The target is a Sushi domain-containing protein from Haemonchus placei.

Target sequence: MGKCSDGREEALPGVCMPLTPPTNGLITYIQAGRQENFEIGTTALLYCMASHAVTGQATVVCSKDGWQPSSGLGTCDPTERQN

Starting nanobody, numbered straight along the chain rather than by an antibody scheme: QVQLQESGGGLVAAGGSLRLSCAASGNTFGIPLMGWYRQAPGKERELVASILIIGITNYADSVKGRFTISRDNAKNTVYLAMASLKPEDTAVYYCAASSNTVIPLGFYDEGDFDYWGQGTQVTVSS

Every structure and binding outcome here is a computed prediction, with no laboratory measurement behind it.

## Round 1: V102H

In the binder's CDR3 loop, V102 rests against the target's Q31, R34 and E36. Does V102H strengthen or weaken the complex?

Prediction: It weakens it greatly, so the starting design remains the running best.

The mutant has no reliable modelled pose. Histidine's polar ring may fit poorly in a space that suits a small hydrophobic side chain.

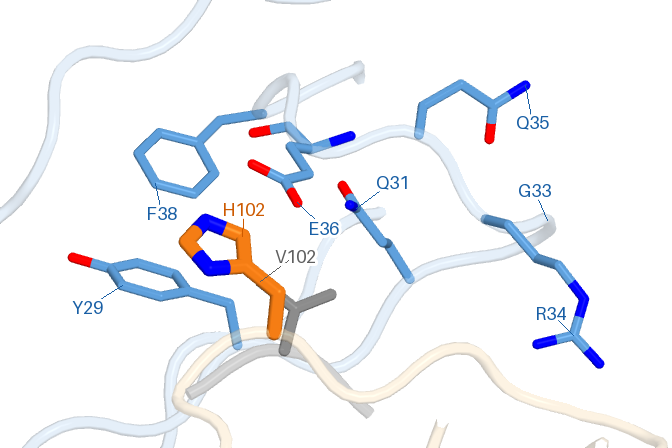
V102H, with the old side chain gray, the new one orange, and target residues including Q31, R34 and E36 blue. Here and below, any dashes link polar atoms that lie close in one sampled model; some don't hold up in repeat predictions, and the text doesn't count them.

## Round 2: S99Y

The binder's S99, also in CDR3, only grazes target Y47. What does S99Y do to affinity?

Prediction: It leaves affinity about where it was, and the mutation is not kept.

Tyrosine makes the same glancing contact despite its size, which suggests that this position is peripheral.

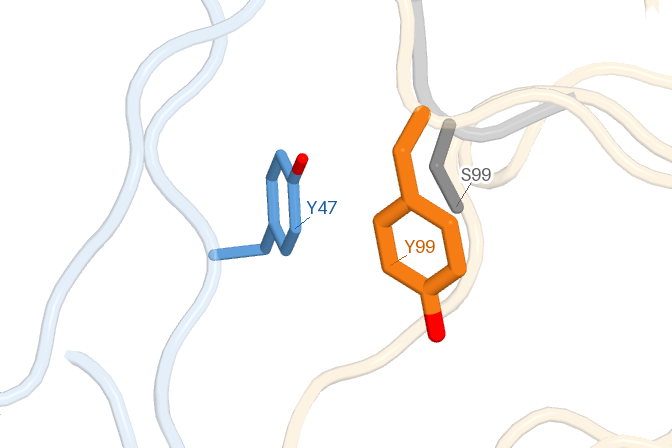
S99Y beside target Y47.

## Round 3: N100W

N100 in CDR3 forms a backbone hydrogen bond to the target's T28. Does N100W make the association less stable?

Prediction: Yes, it becomes less stable, and asparagine stays.

The new contacts are uncertain. A backbone bond can survive a side-chain swap, but tryptophan's bulk may push the loop out of position.

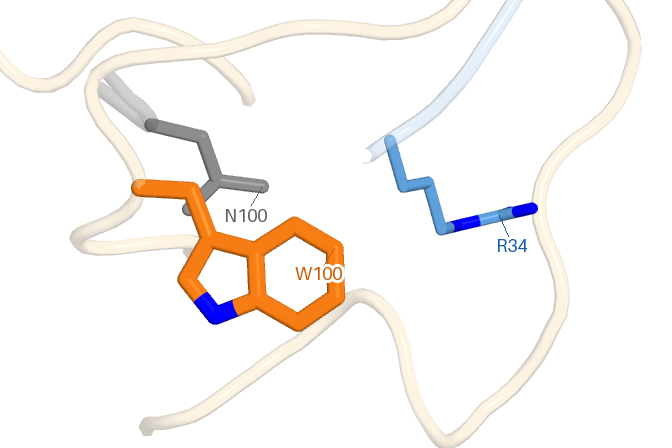
N100W with target R34.

## Round 4: F29L

In CDR1, the binder's F29 lies across target N24, G25, L26, Y47, C48 and M49. What does F29L do to binding?

Prediction: It weakens binding, so phenylalanine stays.

Leucine reaches only M49. Binder T28 also loses its backbone hydrogen bond with target A50, while binder P32 and L52 part from target Y47 and I30, respectively. The broad aromatic ring probably covers this patch in a way leucine cannot.

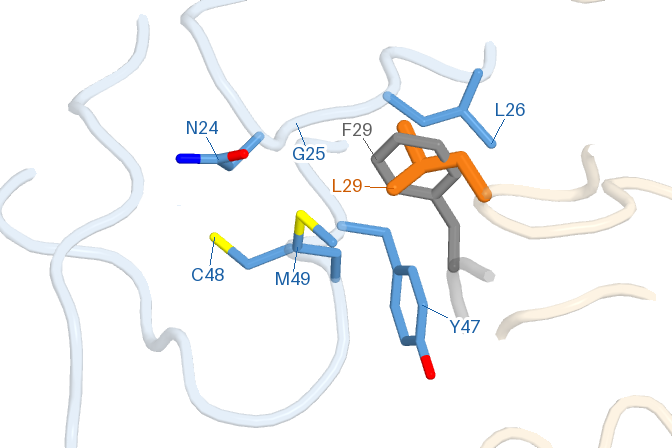
F29L among target N24, G25, L26, Y47, C48 and M49.

## Round 5: P104G

P104 in CDR3 sits against target R34. Does P104G reduce how well the binder holds on?

Prediction: Yes, the hold is reduced, and the mutation is dropped.

No dependable pose emerges. Proline restricts the backbone and glycine frees it, so the loop may lose its shape along with a packing surface.

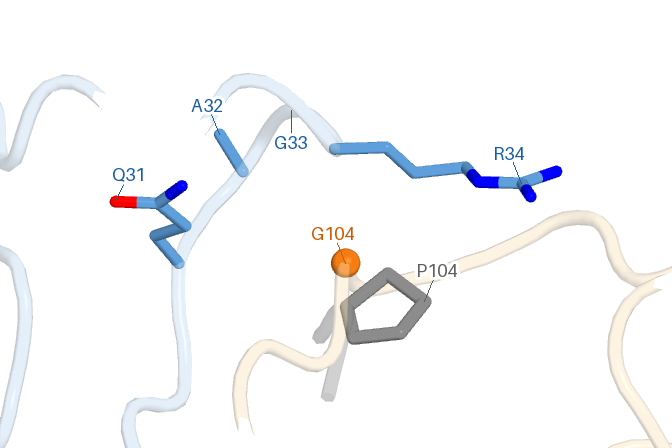
P104G near target Q31, A32, G33 and R34.

## Round 6: G30S

G30 in CDR1 is hydrogen-bonded, backbone to backbone, with target C48. Does G30S give better affinity than the running best has?

Prediction: No, affinity is about equal, and the running best is unchanged.

Serine loses that bond and just brushes target Y47 and C48. Binder F107 gains a backbone hydrogen bond to target R34, which may compensate.

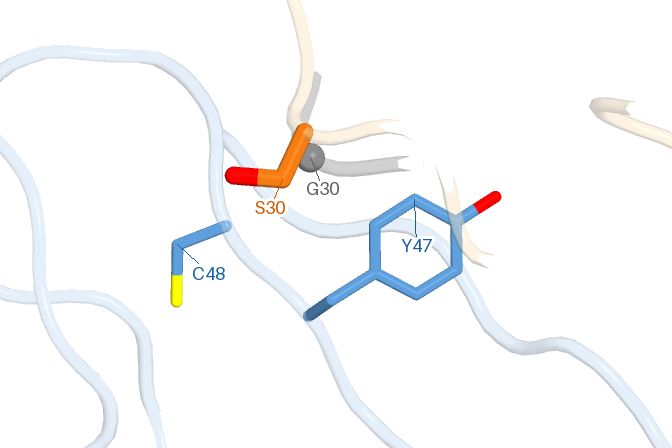
G30S beside target Y47 and C48.

## Round 7: P104R

This mutation puts arginine in place of the CDR3 proline that touches target R34. Does P104R strengthen or weaken the complex?

Prediction: It weakens it, and proline stays.

The binder cannot be placed with confidence. Repulsion from R34 could contribute, but glycine's predicted setback points to the loss of proline itself as a shared cause.

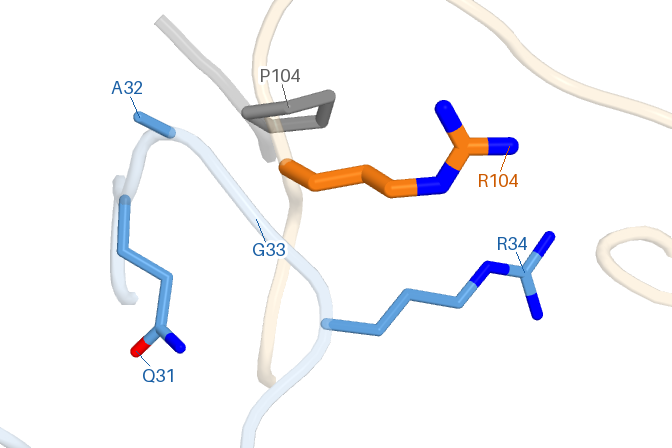
P104R with the target stretch from Q31 to R34.

## Round 8: L52F

In CDR2, L52 makes a hydrophobic contact with target I30. Does L52F make the association less stable?

Prediction: Yes, stability falls, so leucine is retained.

Without a trustworthy pose, the reason is a guess. Phenylalanine is also hydrophobic, but its larger, rigid ring may crowd I30.

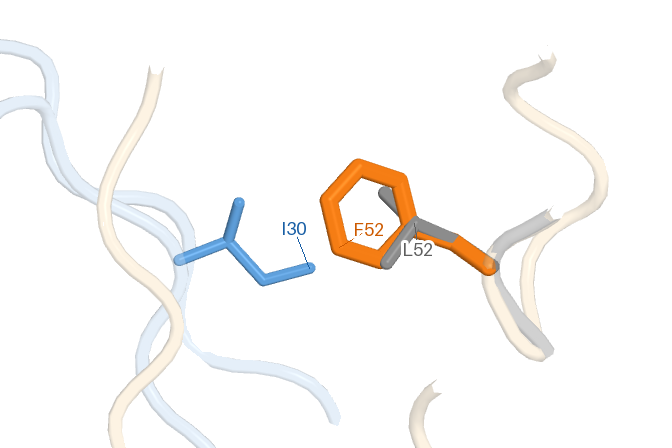
L52F, laid onto the earlier design's pose, beside target I30.

## Round 9: P104E

Glutamate brings a negative charge to where binder P104 meets the positive R34 of the target. What does P104E do to binding?

Prediction: It weakens binding and is set aside.

There is no reliable structure in which to look for a salt bridge. With both charges predicted to do harm, proline's shape probably matters more than electrostatics here.

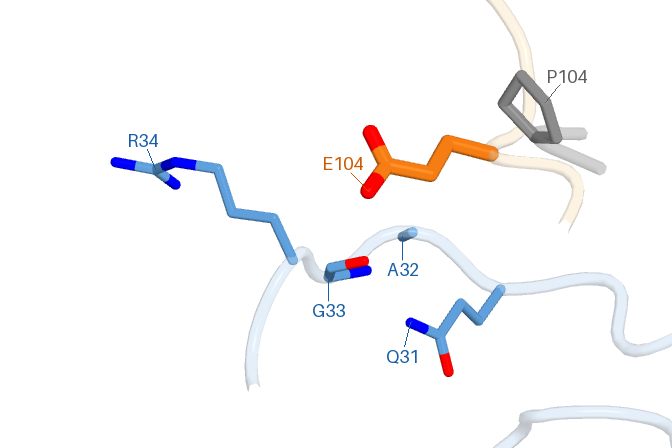
P104E near target Q31, A32, G33 and R34.

## Round 10: D112A

D112 in CDR3 forms a salt bridge with target R34. Does D112A loosen the binder's hold?

Prediction: Yes, the hold is looser, and aspartate stays.

The mutant's placement is uncertain, but alanine has no charge to pair with arginine. Losing the salt bridge is the likely cost.

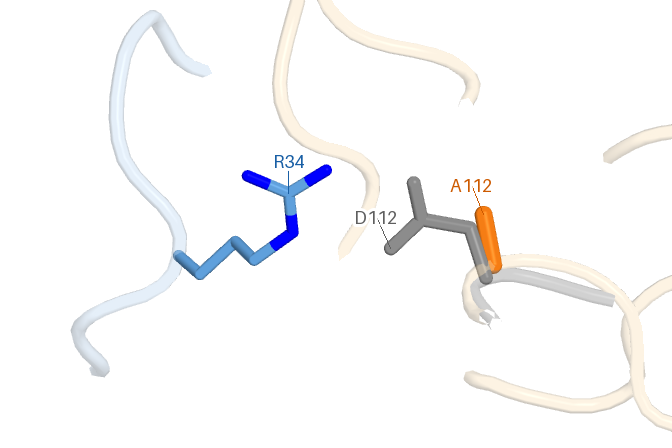
D112A, overlaid on the earlier design's pose, with target R34.

## Round 11: V102N

Asparagine is close in size to binder V102, which nestles against target Q31, R34 and E36. Does V102N improve on the affinity of the running best?

Prediction: No, affinity is far poorer, and valine stays.

As with histidine, no convincing pose appears. Size alone seems an unlikely explanation, and the site probably needs valine's branched, nonpolar surface.

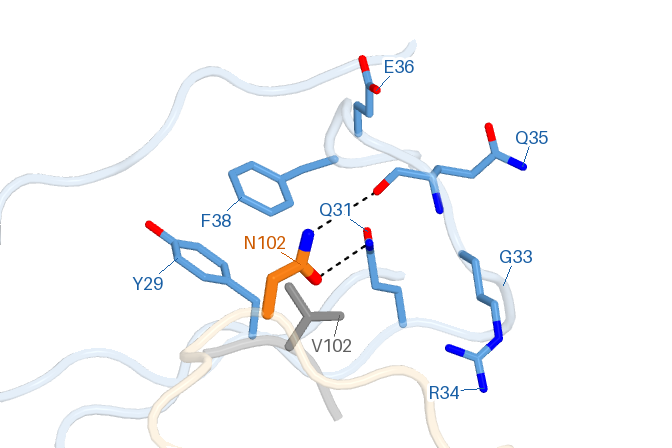
V102N among target residues including Y29, Q31, R34 and E36.

## Round 12: G30K

Lysine adds a long, charged side chain at binder G30, whose backbone bonds with target C48. Does G30K strengthen or weaken the complex?

Prediction: It weakens it and is not carried forward.

Like serine, lysine loses the bond and only skims target Y47 and C48. These contacts don't explain why it fares worse, though its length or charge might.

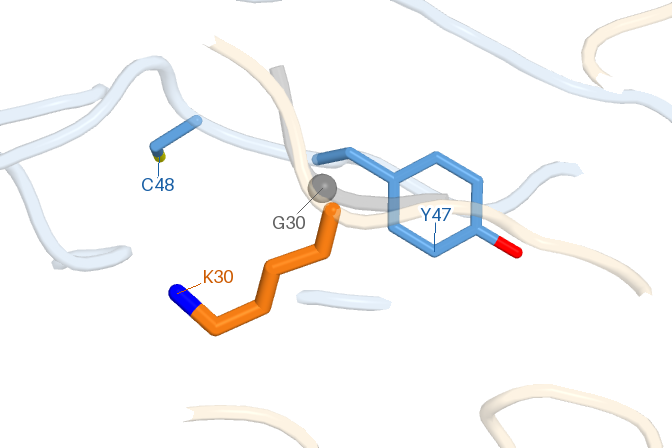
G30K next to target Y47 and C48.

## Round 13: P104Y

Tyrosine offers an aromatic face where binder P104 leans on target R34. What does P104Y do to affinity?

Prediction: It reduces it, so proline stays.

Y104 contacts target G33 and R34. Binder T101 picks up target L26, and binder V102 picks up target Y29 and F38. In CDR1, however, T28 loses its bond with target A50, and F29 and P32 lose target Y47. Extra packing apparently cannot replace proline's restraint on the loop.

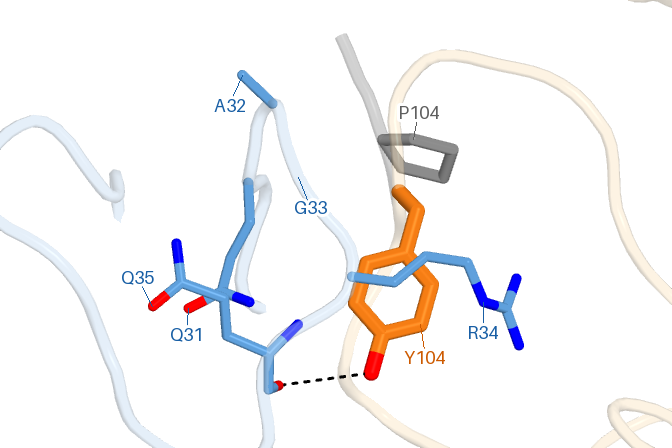
P104Y with the target stretch from Q31 to Q35.

## Round 14: I103K

I103 in CDR3 touches the target's T28 and pairs its backbone with target Y29 and Q31. Does I103K make the association less stable?

Prediction: Yes, much less stable, and isoleucine is kept.

The new contacts cannot be read reliably. Isoleucine branches close to the backbone and favors an extended shape, so lysine may undermine the pairing with this target strand.

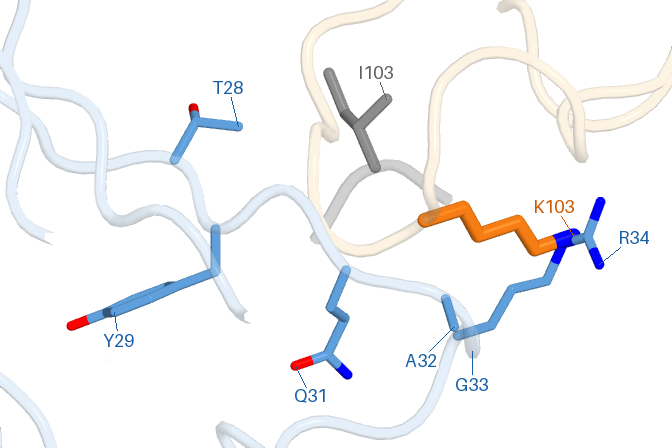
I103K, laid onto the earlier design's pose, near target residues including T28, Y29 and Q31.

## Round 15: D112S

Serine puts a neutral hydroxyl at binder D112, the salt-bridge partner of target R34. What does D112S do to binding?

Prediction: It weakens binding sharply and is discarded.

No credible pose results. Taken with alanine, this suggests that the position needs its negative charge, although why serine does worse is unclear.

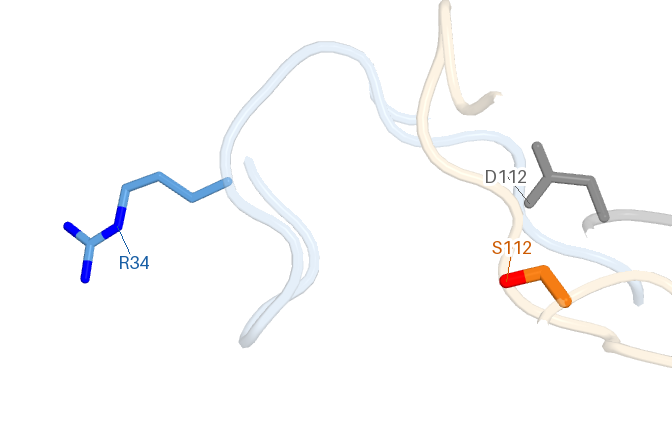
D112S beside target R34.

## Round 16: G30P

Proline lacks the backbone hydrogen that glycine can donate, and binder G30 has a backbone bond with target C48. Does G30P reduce the binder's hold?

Prediction: No, the hold becomes much firmer, and this design is the new running best.

P30 trades the bond for packing against target Y47. Binder T101 gains target L26, and binder V102 gains target Y29 and F38. Binder T28 loses its bond with target A50, and binder F29 and P32 lose Y47.

Those same shifts elsewhere accompany P104Y, so they hardly explain the predicted gain. More likely, proline stiffens CDR1 and fits against the tyrosine ring as serine and lysine do not.

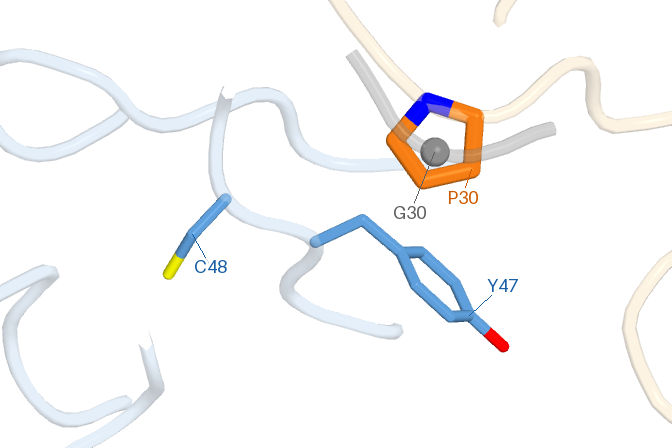
G30P beside target Y47 and C48.

## Round 17: L105F

L105 in CDR3 lies against target I30 and shares a backbone hydrogen bond with target Q31. Does L105F give better affinity than the running best, which now carries G30P?

Prediction: No, affinity is far poorer, so leucine stays.

Phenylalanine keeps both interactions, so the contacts leave the result unexplained. Its ring may simply fit less comfortably against I30.

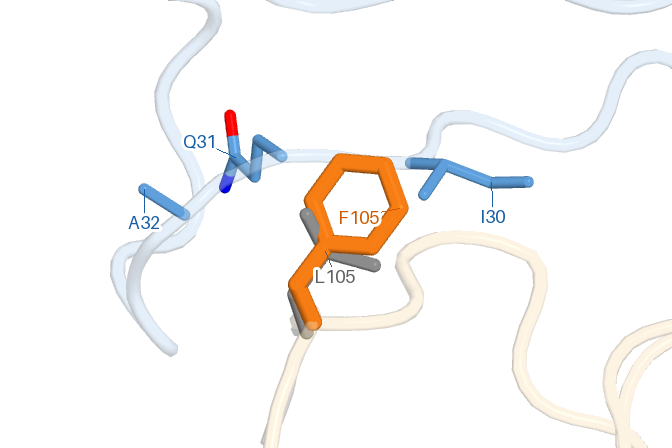
L105F with target I30, Q31 and A32.

## Round 18: P32E

In the running best, P32 in CDR1 touches the target's T28. Does P32E strengthen or weaken the complex?

Prediction: It strengthens it, and P32E joins G30P in the running best.

E32 keeps that contact and also reaches target Y47, both packing against it and hydrogen-bonding to it. A carboxylate is a good acceptor for a tyrosine hydroxyl, which plausibly explains the benefit.

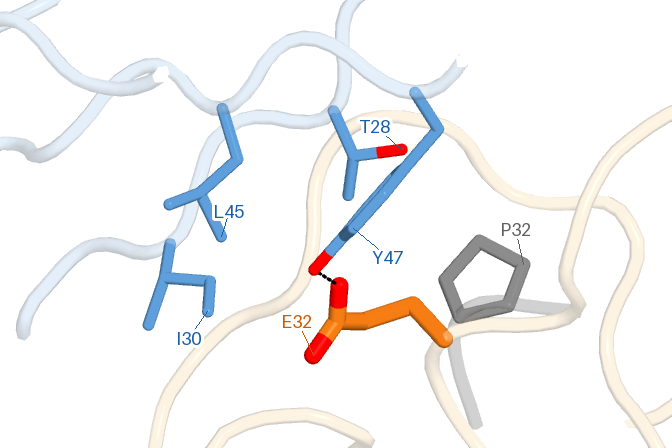
P32E among target T28, I30, L45 and Y47.

## Round 19: I103N

The binder's I103 still pairs its backbone with target Y29 and Q31. What does I103N do to affinity?

Prediction: It reduces it greatly, and the running best stands.

The pose is again unresolved. Like lysine, asparagine is polar and lacks isoleucine's preference for strands, so it may support the backbone pairing poorly.

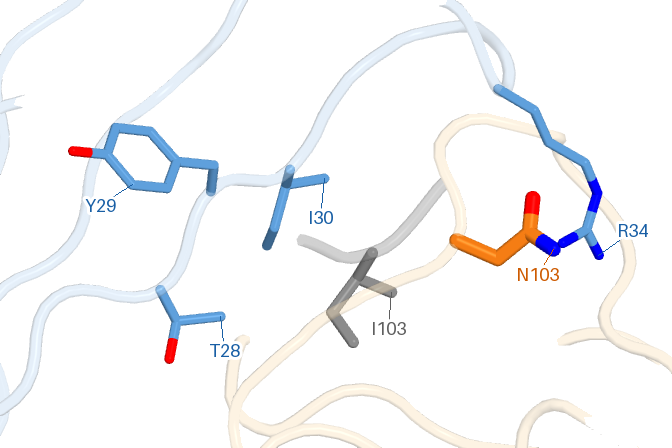
I103N, overlaid on the earlier design's pose, with target T28, Y29, I30 and R34.

## What this target wants

The best design overall carries G30P and P32E. Its interface is modelled with confidence, and it is predicted to bind far better than the starting nanobody.

Final sequence: QVQLQESGGGLVAAGGSLRLSCAASGNTFPIELMGWYRQAPGKERELVASILIIGITNYADSVKGRFTISRDNAKNTVYLAMASLKPEDTAVYYCAASSNTVIPLGFYDEGDFDYWGQGTQVTVSS

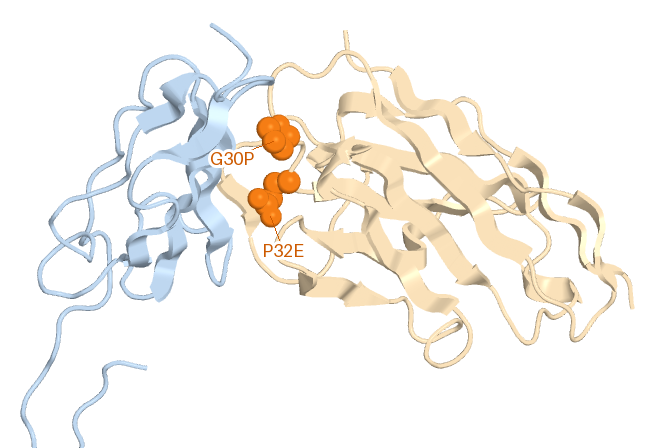
The whole final complex, with the target pale blue, the binder pale orange, and the G30P and P32E side chains as orange spheres.

The predictions favor a CDR3 that runs along the target's Y29 to Q31 strand, held by backbone hydrogen bonds from T101, I103 and L105. That loop does best with branched hydrophobic residues at 102 and 103, proline at 104 and leucine at 105. Aspartate at 112 supplies the negative charge opposite target R34.

In CDR1, they favor an aromatic F29 spread over target N24 to L26, C48 and M49. Both predicted gains involve target Y47, which receives nonpolar packing from binder P30 and a hydrogen bond from binder E32. In CDR2, L52, I53 and I54 cover target I30, L45 and Y47.

The predictions argue against polar replacements at binder positions 102 and 103, giving up P104, neutralizing D112, shrinking F29, or putting lysine at 30. Extra bulk is also disfavored, whether as tryptophan at 100 or as phenylalanine in place of either leucine facing target I30.